Mutating an antibody Fv against 4a-hydroxytetrahydrobiopterin dehydratase

The starting design is an antibody Fv that sits across a mostly helical face of 4a-hydroxytetrahydrobiopterin dehydratase from Betaproteobacteria. All structures and effects described here are computed predictions, untested by experiment.

Target sequence: MAYNVKEIEEKLSLRCNTWSYIFPSIEKKFLTSNFDASIRMANEIAKIANHLDHHPELIFRHNALIIKTHTHSASGITDKDFDLAEKIDQLLST

Starting design: VH: QVQLVQSGAEVKKPGASVKVSCKAFGYTFTKRDIHWVRQAPGQGLEWVGWIRPIDGETNYAQKFQGRVTMTRDTSISTAYMELSRLRSDDTAVYYCARYADGTLGLGIWGQGTMVTVSS VL: DIQMTQSPSSVSASVGDRVTIACRASESFNILINWYQQRPGKAPQLLIYADDDLVSGVPSRFSGSGSGTDFTLTINSLQPEDFATYYCQQDKHKSSTFGGGTKLEIK

This is the structural model for those sequences.
């Protein structure tokens, strides 16, 4: 179920090419204009996470939100992580 | 700019198949799923299924399992829906659609393709 | 597949009225609700996604609410252009279902 490194990089390039693999997660940093914008972004991500039943780690900085995801039950990266990253990109990427 | 353009109207007899095309313009075709939705005359919307163009993965509504096949040709940015063993109650307008950017809903729709199934 | 029950099937109302349309899902787990407006002879238009997020350009008199299995679309102060058919849609990961529709007619 969990992908190896080569498979992860292939999936990233095809589905989520603005995300990076940084062991043990795939992650993306979104720049934001202020902390309130980061909070609004996180609230929308929460809707997606609950919808997919797959929840990321969120790291708040004053002008950025960092989103990290991996699949605990598989001790690695699965399609759940790519599905989450895709929907986040669909909603939040320009 | 972003646009989905569908093939023209079709008239079919019961038992035949129909293949409707949906050509994408103004965006990277492989980055967005294509959904198919139909509407019989005077009736509501009915979701048929979707296809992910990057890898060809599909999901179909249970009602259409075994009769619908969705495919795509990424070289011409075109999705297809083929419905087989047609019956008169398959008479409908068939739409392709994708999510509007910055949303999680079907905000970009093709113009629709009328498929009429009659003896 | 999740079943979506939409009510009422039709409603007559006047310009300036407040109208509420309901949508009930057969399951509450991991669903998000979208709302669409469809004028005769036209493709549907997305109004609201993810239960309560208003699409850019849609008038603020439209709002969505609800949770669990029960969701509503509210139109405050109806305008002449609002007389159309409205659909809810559940979007569960990798599958979807529309409600039966609500026709909003001028009284």
């Amino acid at each position: 179920m969990a992908y190896n490194v080569k498979e992860i990089e292939e999936k990233l390039s095809l589905r989520c090419n603005t995300w990076s693999y940084i062991f043990p997660s795939i992650e993306k940093k979104f720049l934001t204009s202020n902390f309130d914008a980061s909070i609004r972004m996180a609230n929308e991500i929460a809707k997606i996470a609950n919808h997919l039943d797959h929840h990321p780690e969120l790291i708040f900085r004053h002008n950025a939100l960092i989103i990290k995801t991996h699949t605990h039950s598989a001790s690695g990266i699965t399609d759940k992580d790519f599905d989450l990253a895709e929907k986040i990109d669909q909603l939040l990427s320009t | 700019q972003v646009q989905l353009v569908q093939s023209g109207a079709e008239v079919k007899k019961p038992g035949a198949s129909v293949k409707v095309s949906c050509k994408a313009f103004g965006y990277t075709f492989t980055k967005r799923d294509i959904h198919w939705v139909r509407q019989a005359p005077g009736q509501g919307l009915e979701w048929v299924g979707w296809i992910r163009p990057i890898d060809g993965e599909t999901n179909y509504a249970q009602k259409f399992q075994g009769r619908v096949t969705m495919t795509r040709d990424t070289s011409i940015s075109t999705a297809y829906m083929e419905l087989s063993r047609l019956r008169s109650d398959d008479t409908a307008v068939y739409y392709c659609a994708r999510y509007a950017d910055g949303t999680l809903g079907l905000g970009i729709w093709g113009q629709g393709t009328m498929v009429t199934v009659s003896s | 597949d999740i079943q979506m029950t939409q009510s009422p099937s039709s409603v007559s109302a006047s310009v300036g009225d407040r109208v509420t349309i309901a949508c009930r899902a057969s399951e509450s787990f991991n669903i998000l609700i979208n709302w669409y407006q469809q004028r005769p002879g036209k493709a549907p238009q997305l109004l609201i996604y993810a239960d309560d997020d208003l699409v850019s350009g849609v008038p603020s008199r439209f709002s969505g609410s609800g949770s669990g299995t029960d969701f509503t679309l509210t139109i405050n102060s109806l305008q002449p252009e609002d007389f159309a058919t409205y659909y809810c849609q559940q979007d569960k990961h990798k599958s979807s279902t529309f409600g039966g529709g609500t026709k909003l007619e001028i009284k």

Binder residues are marked HC (heavy chain) or LC (light chain), and unmarked residues belong to the target. Numbering runs sequentially along each chain.

The third heavy-chain loop gathers around target Q90: HC Y99 rests against it, while the backbones of HC A100, HC G102 and HC T103 hydrogen-bond to it. HC R32 also reaches Q90, and HC L104 lies against I48 and L91. HC I54 touches L14, and HC R52 sits near the similarly charged R15. The light chain surrounds H51, pairs LC D52 and LC D53 with K47, and sets LC H93 against L52 and D83. Each mutant is compared with its parent, the best design so far.

Q: What does HC L104K + LC Y49E + LC H93W do?

A: It is expected to hurt greatly, and no reliable pose emerges. Charges replace side chains that touched hydrophobic I48 or L91, and a bulky tryptophan replaces the histidine bonded to D83. Any of these could be responsible.

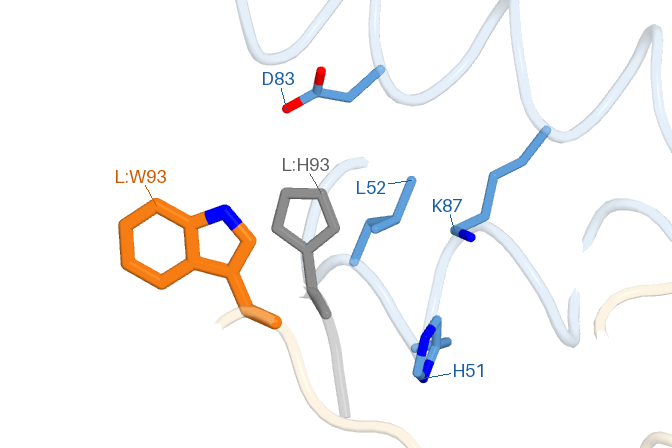
LC H93W overlaid on the parent's pose near H51, L52, D83 and K87, with the old side chain gray, the new one orange and target residues blue. In every panel, a dashed line is a polar contact in that particular model; only those that persist from model to model count as bonds in the text.

Q: How does HC I54V + HC Y99F + LC D53N fare?

A: It is expected to make little difference, so the parent stays. Valine still touches L14, and phenylalanine Q90. LC N53 trades a salt bridge to K47 and repulsion from E44 for a hydrogen bond to E44, while HC R32 and HC A100 lose their bonds to Q90. Gains and losses may cancel.

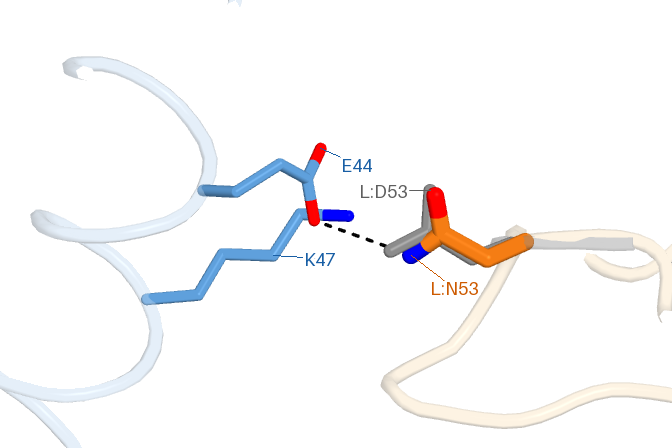
LC D53N beside target E44 and K47.

Q: What about HC Y99G + HC A100L + LC Y49R?

A: This is expected to hurt badly, leaving the binder's placement uncertain. Glycine removes the ring that met Q90 and may loosen the loop, leucine adds bulk where the backbone bonded to Q90, and arginine brings charge toward L91.

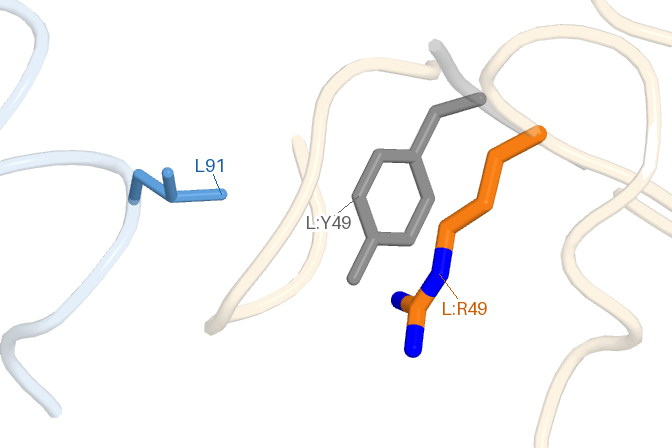
LC Y49R beside target L91.

Q: What follows from HC T103N + LC N30I + LC D91N?

A: The set is expected to hurt severely, and yields no dependable pose. The original residues all bonded through their backbones, HC T103 to Q90 and the others to H51. New side chains could disturb such bonds by reshaping the loops.

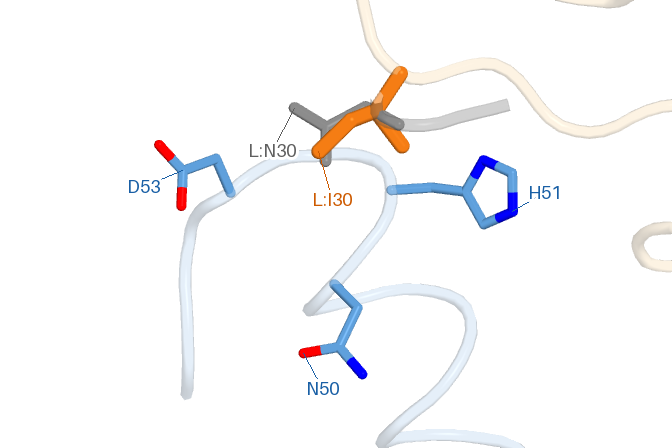
LC N30I near target N50, H51 and D53.

Q: How does HC D33K + HC I54V + HC Y99F compare?

A: It is expected to help, and becomes the parent. The L14 and Q90 contacts persist, HC R52 now leans on R15, and LC Y49 eases away from L91. The two conservative mutations appeared in the neutral mutant, which points toward HC D33K without isolating it. Neither residue at HC 33 touches the target steadily, so direct contacts do not explain the gain.

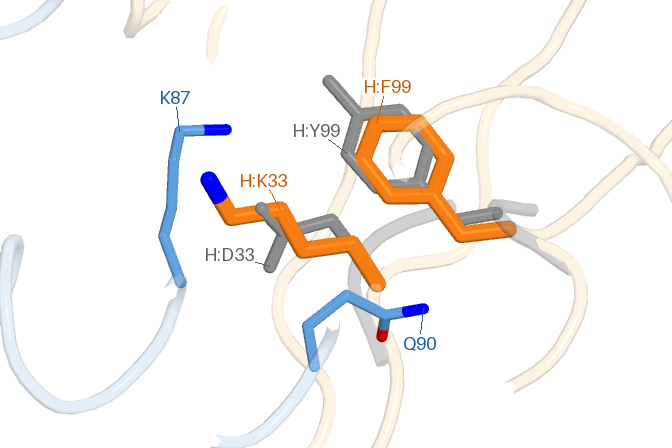
HC Y99F and HC D33K with target K87 and Q90.

Q: What happens with HC R52M + LC D53Y + LC Q90T?

A: This mutant is expected to hurt. Methionine stays against R15 without repelling it, and HC D55 and HC E57 gain salt bridges there. However, LC Y53 merely rests against E44 and K47, giving up the K47 salt bridge, and HC R32 loses its packing with Q90. These losses may outweigh the gains. LC 90 has no stable contact either way.

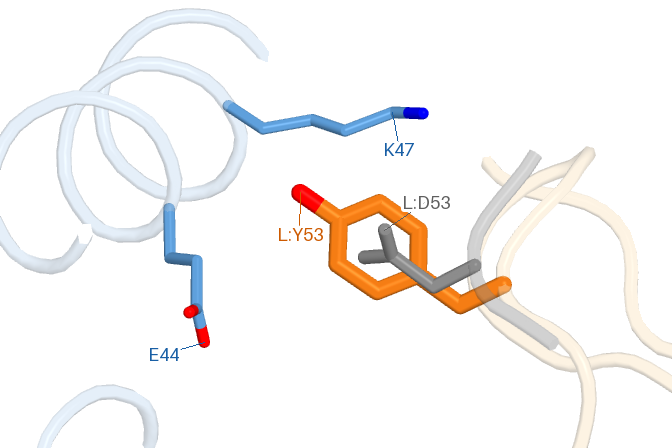
LC D53Y beside target E44 and K47.

Q: What is the effect of HC K31R + LC D53N + LC D91E?

A: It is expected to be neutral, and is not kept. HC R31 gains a hydrogen bond to N17, LC N53 again swaps K47 for E44, and LC E91 preserves the backbone bond to H51. An added contact need not improve a design.

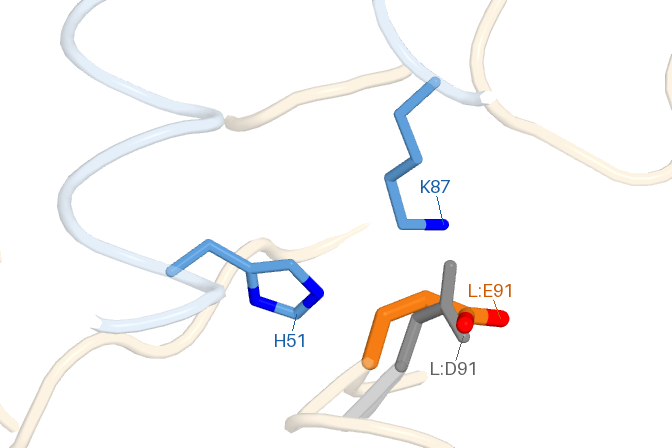
LC D91E near target H51 and K87.

Q: And HC F99H + HC L104Y + LC H93R?

A: These are expected to hurt greatly, with no clear placement on the target. Tyrosine may be too large for the leucine's place among I48, Q90 and L91. The more polar ring by Q90, or the long arginine by L52 and D83, could also contribute.

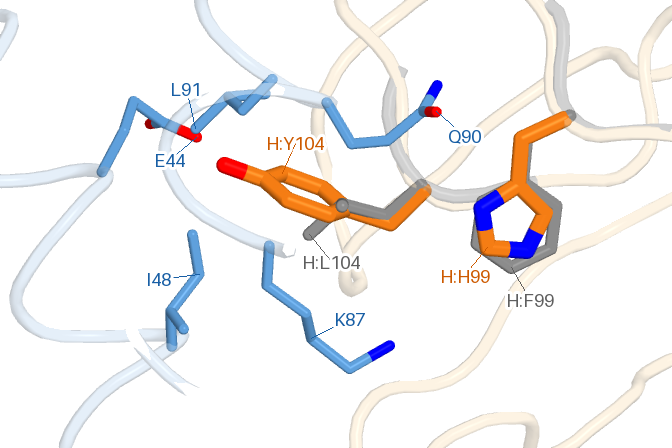
HC L104Y and HC F99H overlaid on the parent's pose near target I48, Q90 and L91.

Q: What does HC R32N + HC V54T + LC Y49L do?

A: It is expected to hurt. The shorter HC N32 loses arginine's hydrogen bonds to Q90 and S93, HC T54 exchanges packing against L14 for a bond to its backbone, and LC L49 makes no lasting contact. HC L104 also leaves L91. A new salt bridge from HC K33 to E86 apparently cannot compensate.

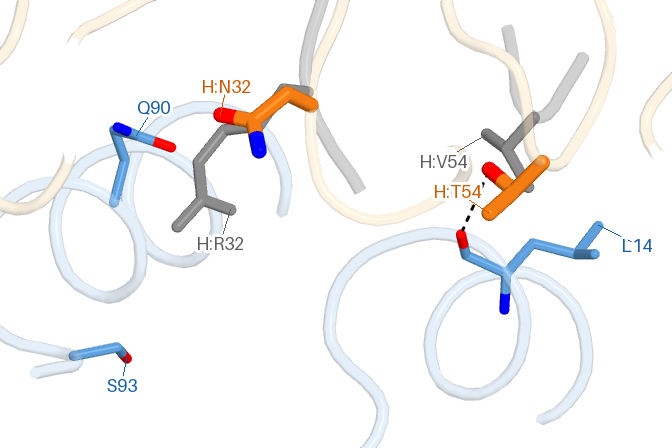
HC R32N and HC V54T with target L14, Q90 and S93.

Q: How does HC K33D + HC F99Y + LC D53N fare?

A: The combination is expected to hurt. HC Y99 bonds to K87 and LC N53 to E44, but HC R32 and HC A100 lose their bonds to Q90. HC D33 now lies near the negative E86, a repulsion that may explain why lysine seems preferable there.

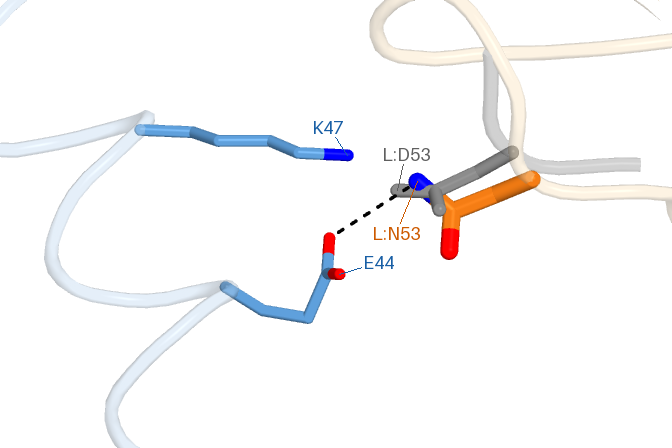
LC D53N with target E44 and K47.

Q: What about HC R52M + HC F99L + LC H93P?

A: This is expected to help, and all three mutations carry forward. With methionine against R15, HC D55 and HC E57 again form salt bridges to it, suggesting that the arginine had been obstructing them. HC K33 pairs with E86, and HC L99 maintains contact with Q90. LC P93 loses histidine's hydrogen bonds yet still fits against L52 and D83, and HC R32 lets go of Q90. Better charge matching plausibly outweighs those losses, though HC R52M was not enough in its earlier combination.

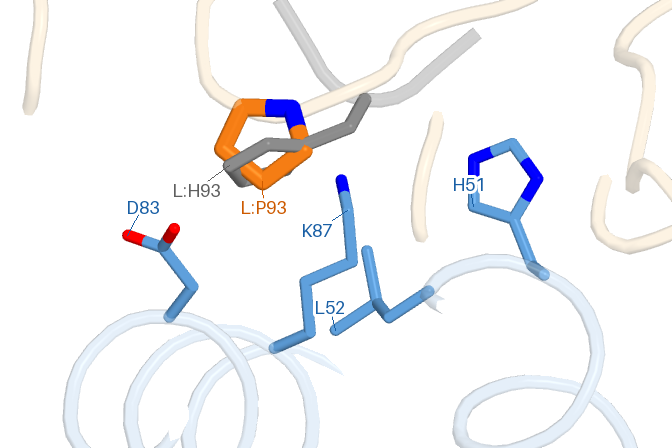
LC H93P near target H51, L52, D83 and K87.

Q: What follows from HC M52F + HC L99I + HC L104I?

A: The mutant is expected to hurt badly. HC F52 and HC I99 keep their partners, but HC I104 shifts from I48 and Q90 toward K87, and the backbones of HC A100 and HC T103 release Q90. Isoleucine branches close to the backbone and may distort this loop, so hydrophobicity alone seems insufficient.

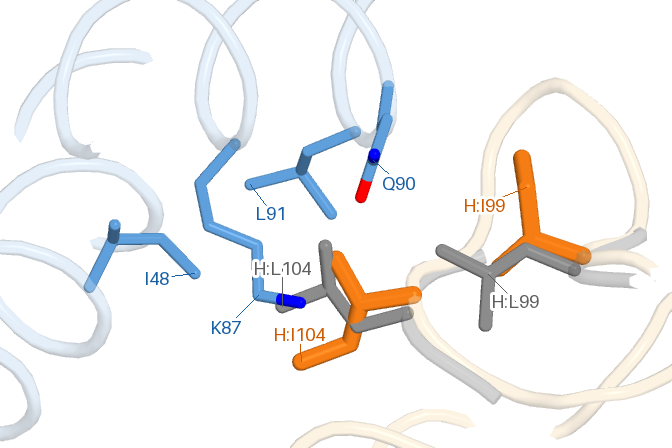
HC L104I and HC L99I near target I48, K87, Q90 and L91.

Q: What happens with LC L32Y + LC D51T + LC Q90T?

A: It is expected to help, giving a new parent. LC Y32 retains leucine's contacts with K47, I48 and H51 and adds a hydrogen bond to K87, although the LC D91 backbone loses its own. HC D101 now meets S93 and T94, and HC G102 bonds to the S93 backbone. The threonines have little or no target contact, making tyrosine the likeliest contributor, though it is not tested alone.

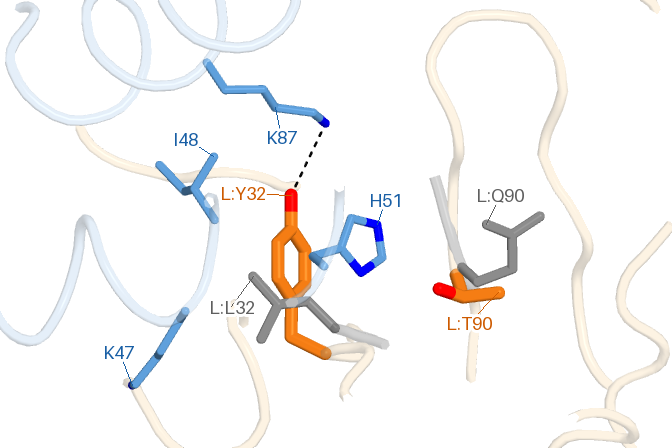
LC L32Y and LC Q90T near target K47, I48, H51 and K87.

Q: How does HC K31R + LC Y32L + LC D91E compare?

A: It is expected to hurt severely, and no trustworthy pose results. Leucine cannot make tyrosine's bond to K87, and glutamate lengthens the acid paired with that same lysine. HC K31R and LC D91E were tolerated earlier alongside LC L32, so their effects may depend on the mutations adopted since.

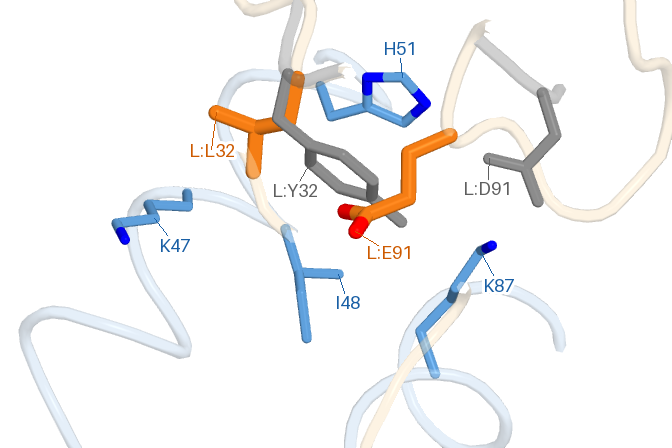
LC Y32L and LC D91E overlaid on the parent's pose near target K47, I48, H51 and K87.

Q: What is the effect of HC K33F + HC T103R + LC N30T?

A: These are expected to hurt greatly, leaving the complex poorly defined. Phenylalanine cannot form the E86 salt bridge, arginine may crowd the loop at Q90, and threonine alters the residue touching N50. Their shares cannot be separated.

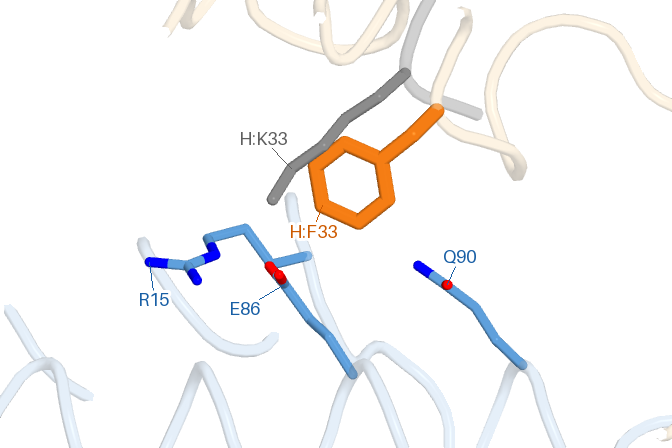
HC K33F near target R15, E86 and Q90.

Q: And HC D55Y + LC Y32L + LC A50L?

A: This set is expected to hurt badly. HC Y55 still reaches R15 but without a salt bridge, while HC M52 leaves R15 and HC K33 leaves E86. LC L32 loses I48 and the bonds to H51 and K87. LC L50 touches K47 and L91 but forfeits the backbone bond to K47. Added packing seems a poor substitute for these polar links.

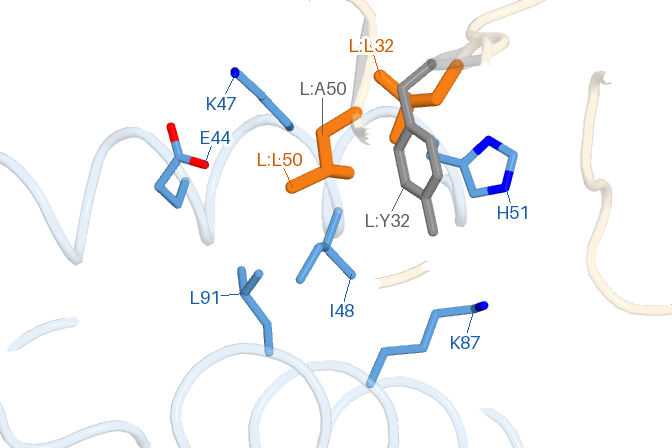
LC Y32L and LC A50L near target K47, I48, H51, K87 and L91.

Q: What does HC M52L + LC Y32E + LC D53S do?

A: It is expected to hurt greatly. HC L52 still meets R15, but LC E32 loses I48 and K87, and LC S53 only grazes K47. The heavy chain's contacts with S93 and T94 also recede. Losing the ring and the salt bridge probably matters most.

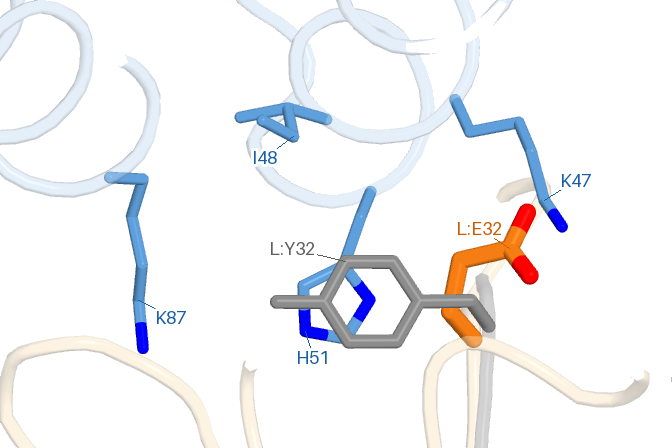
LC Y32E near target K47, I48, H51 and K87.

Q: How does HC D55Q + HC G102K + HC L104Y fare?

A: It is expected to hurt severely, with no convincing pose. Glutamine removes a charge paired with R15, lysine replaces a glycine whose backbone bonded to Q90 and S93, and tyrosine again may overfill the leucine's site.

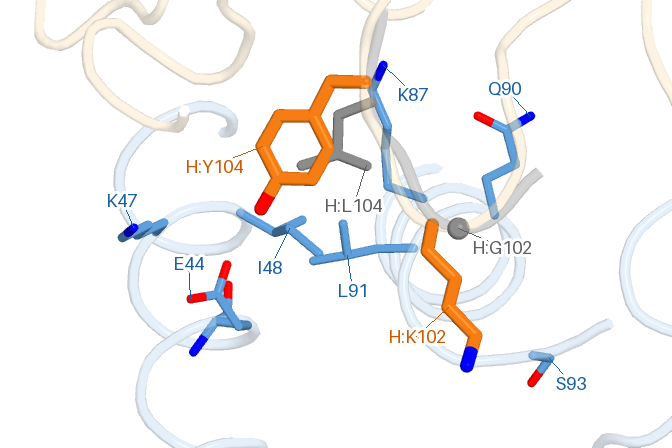
HC L104Y and HC G102K near target I48, Q90, L91 and S93.

The best design is therefore HC D33K + HC R52M + HC I54V + HC Y99L + LC L32Y + LC D51T + LC Q90T + LC H93P. It is predicted to be far better than the start, with a confidently modelled interface.

Final design: VH: QVQLVQSGAEVKKPGASVKVSCKAFGYTFTKRKIHWVRQAPGQGLEWVGWIMPVDGETNYAQKFQGRVTMTRDTSISTAYMELSRLRSDDTAVYYCARLADGTLGLGIWGQGTMVTVSS VL: DIQMTQSPSSVSASVGDRVTIACRASESFNIYINWYQQRPGKAPQLLIYATDDLVSGVPSRFSGSGSGTDFTLTINSLQPEDFATYYCQTDKPKSSTFGGGTKLEIK

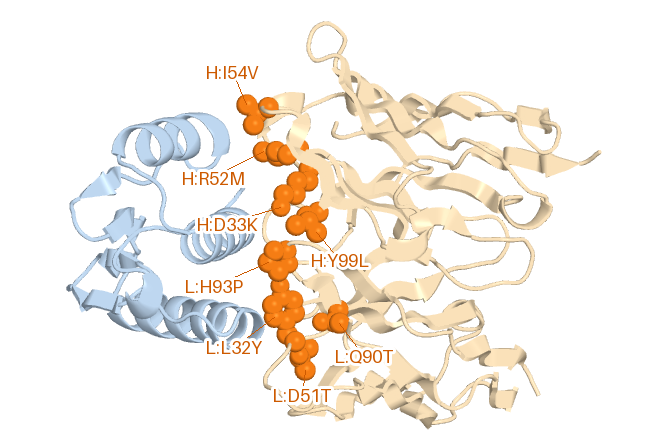
The whole final complex, with the target pale blue, the binder pale orange and side chains that differ from the start as orange spheres.

The predictions favor a binder that holds Q90 and H51 through backbone hydrogen bonds. Around Q90, that means keeping glycine at HC 102 and leucine at HC 104 against I48 and L91, with leucine or phenylalanine at HC 99. Around H51, they favor tyrosine at LC 32, which also reaches K87, and accept proline at LC 93 against L52 and D83. A small LC 50 appears to suit the backbone bond to K47.

They also favor matched charges: acids at HC 55 and HC 57 with a neutral methionine at HC 52 for R15, lysine at HC 33 for E86, aspartates at LC 52 and LC 53 for K47, and aspartate at LC 91 for K87. Because the mutations come in groups, each preference is an inference. The changes to avoid appear to be charge, extra bulk or branching near the backbone at HC 104, crowding the loop around Q90, removing the LC 32 tyrosine, and trading salt bridges for packing.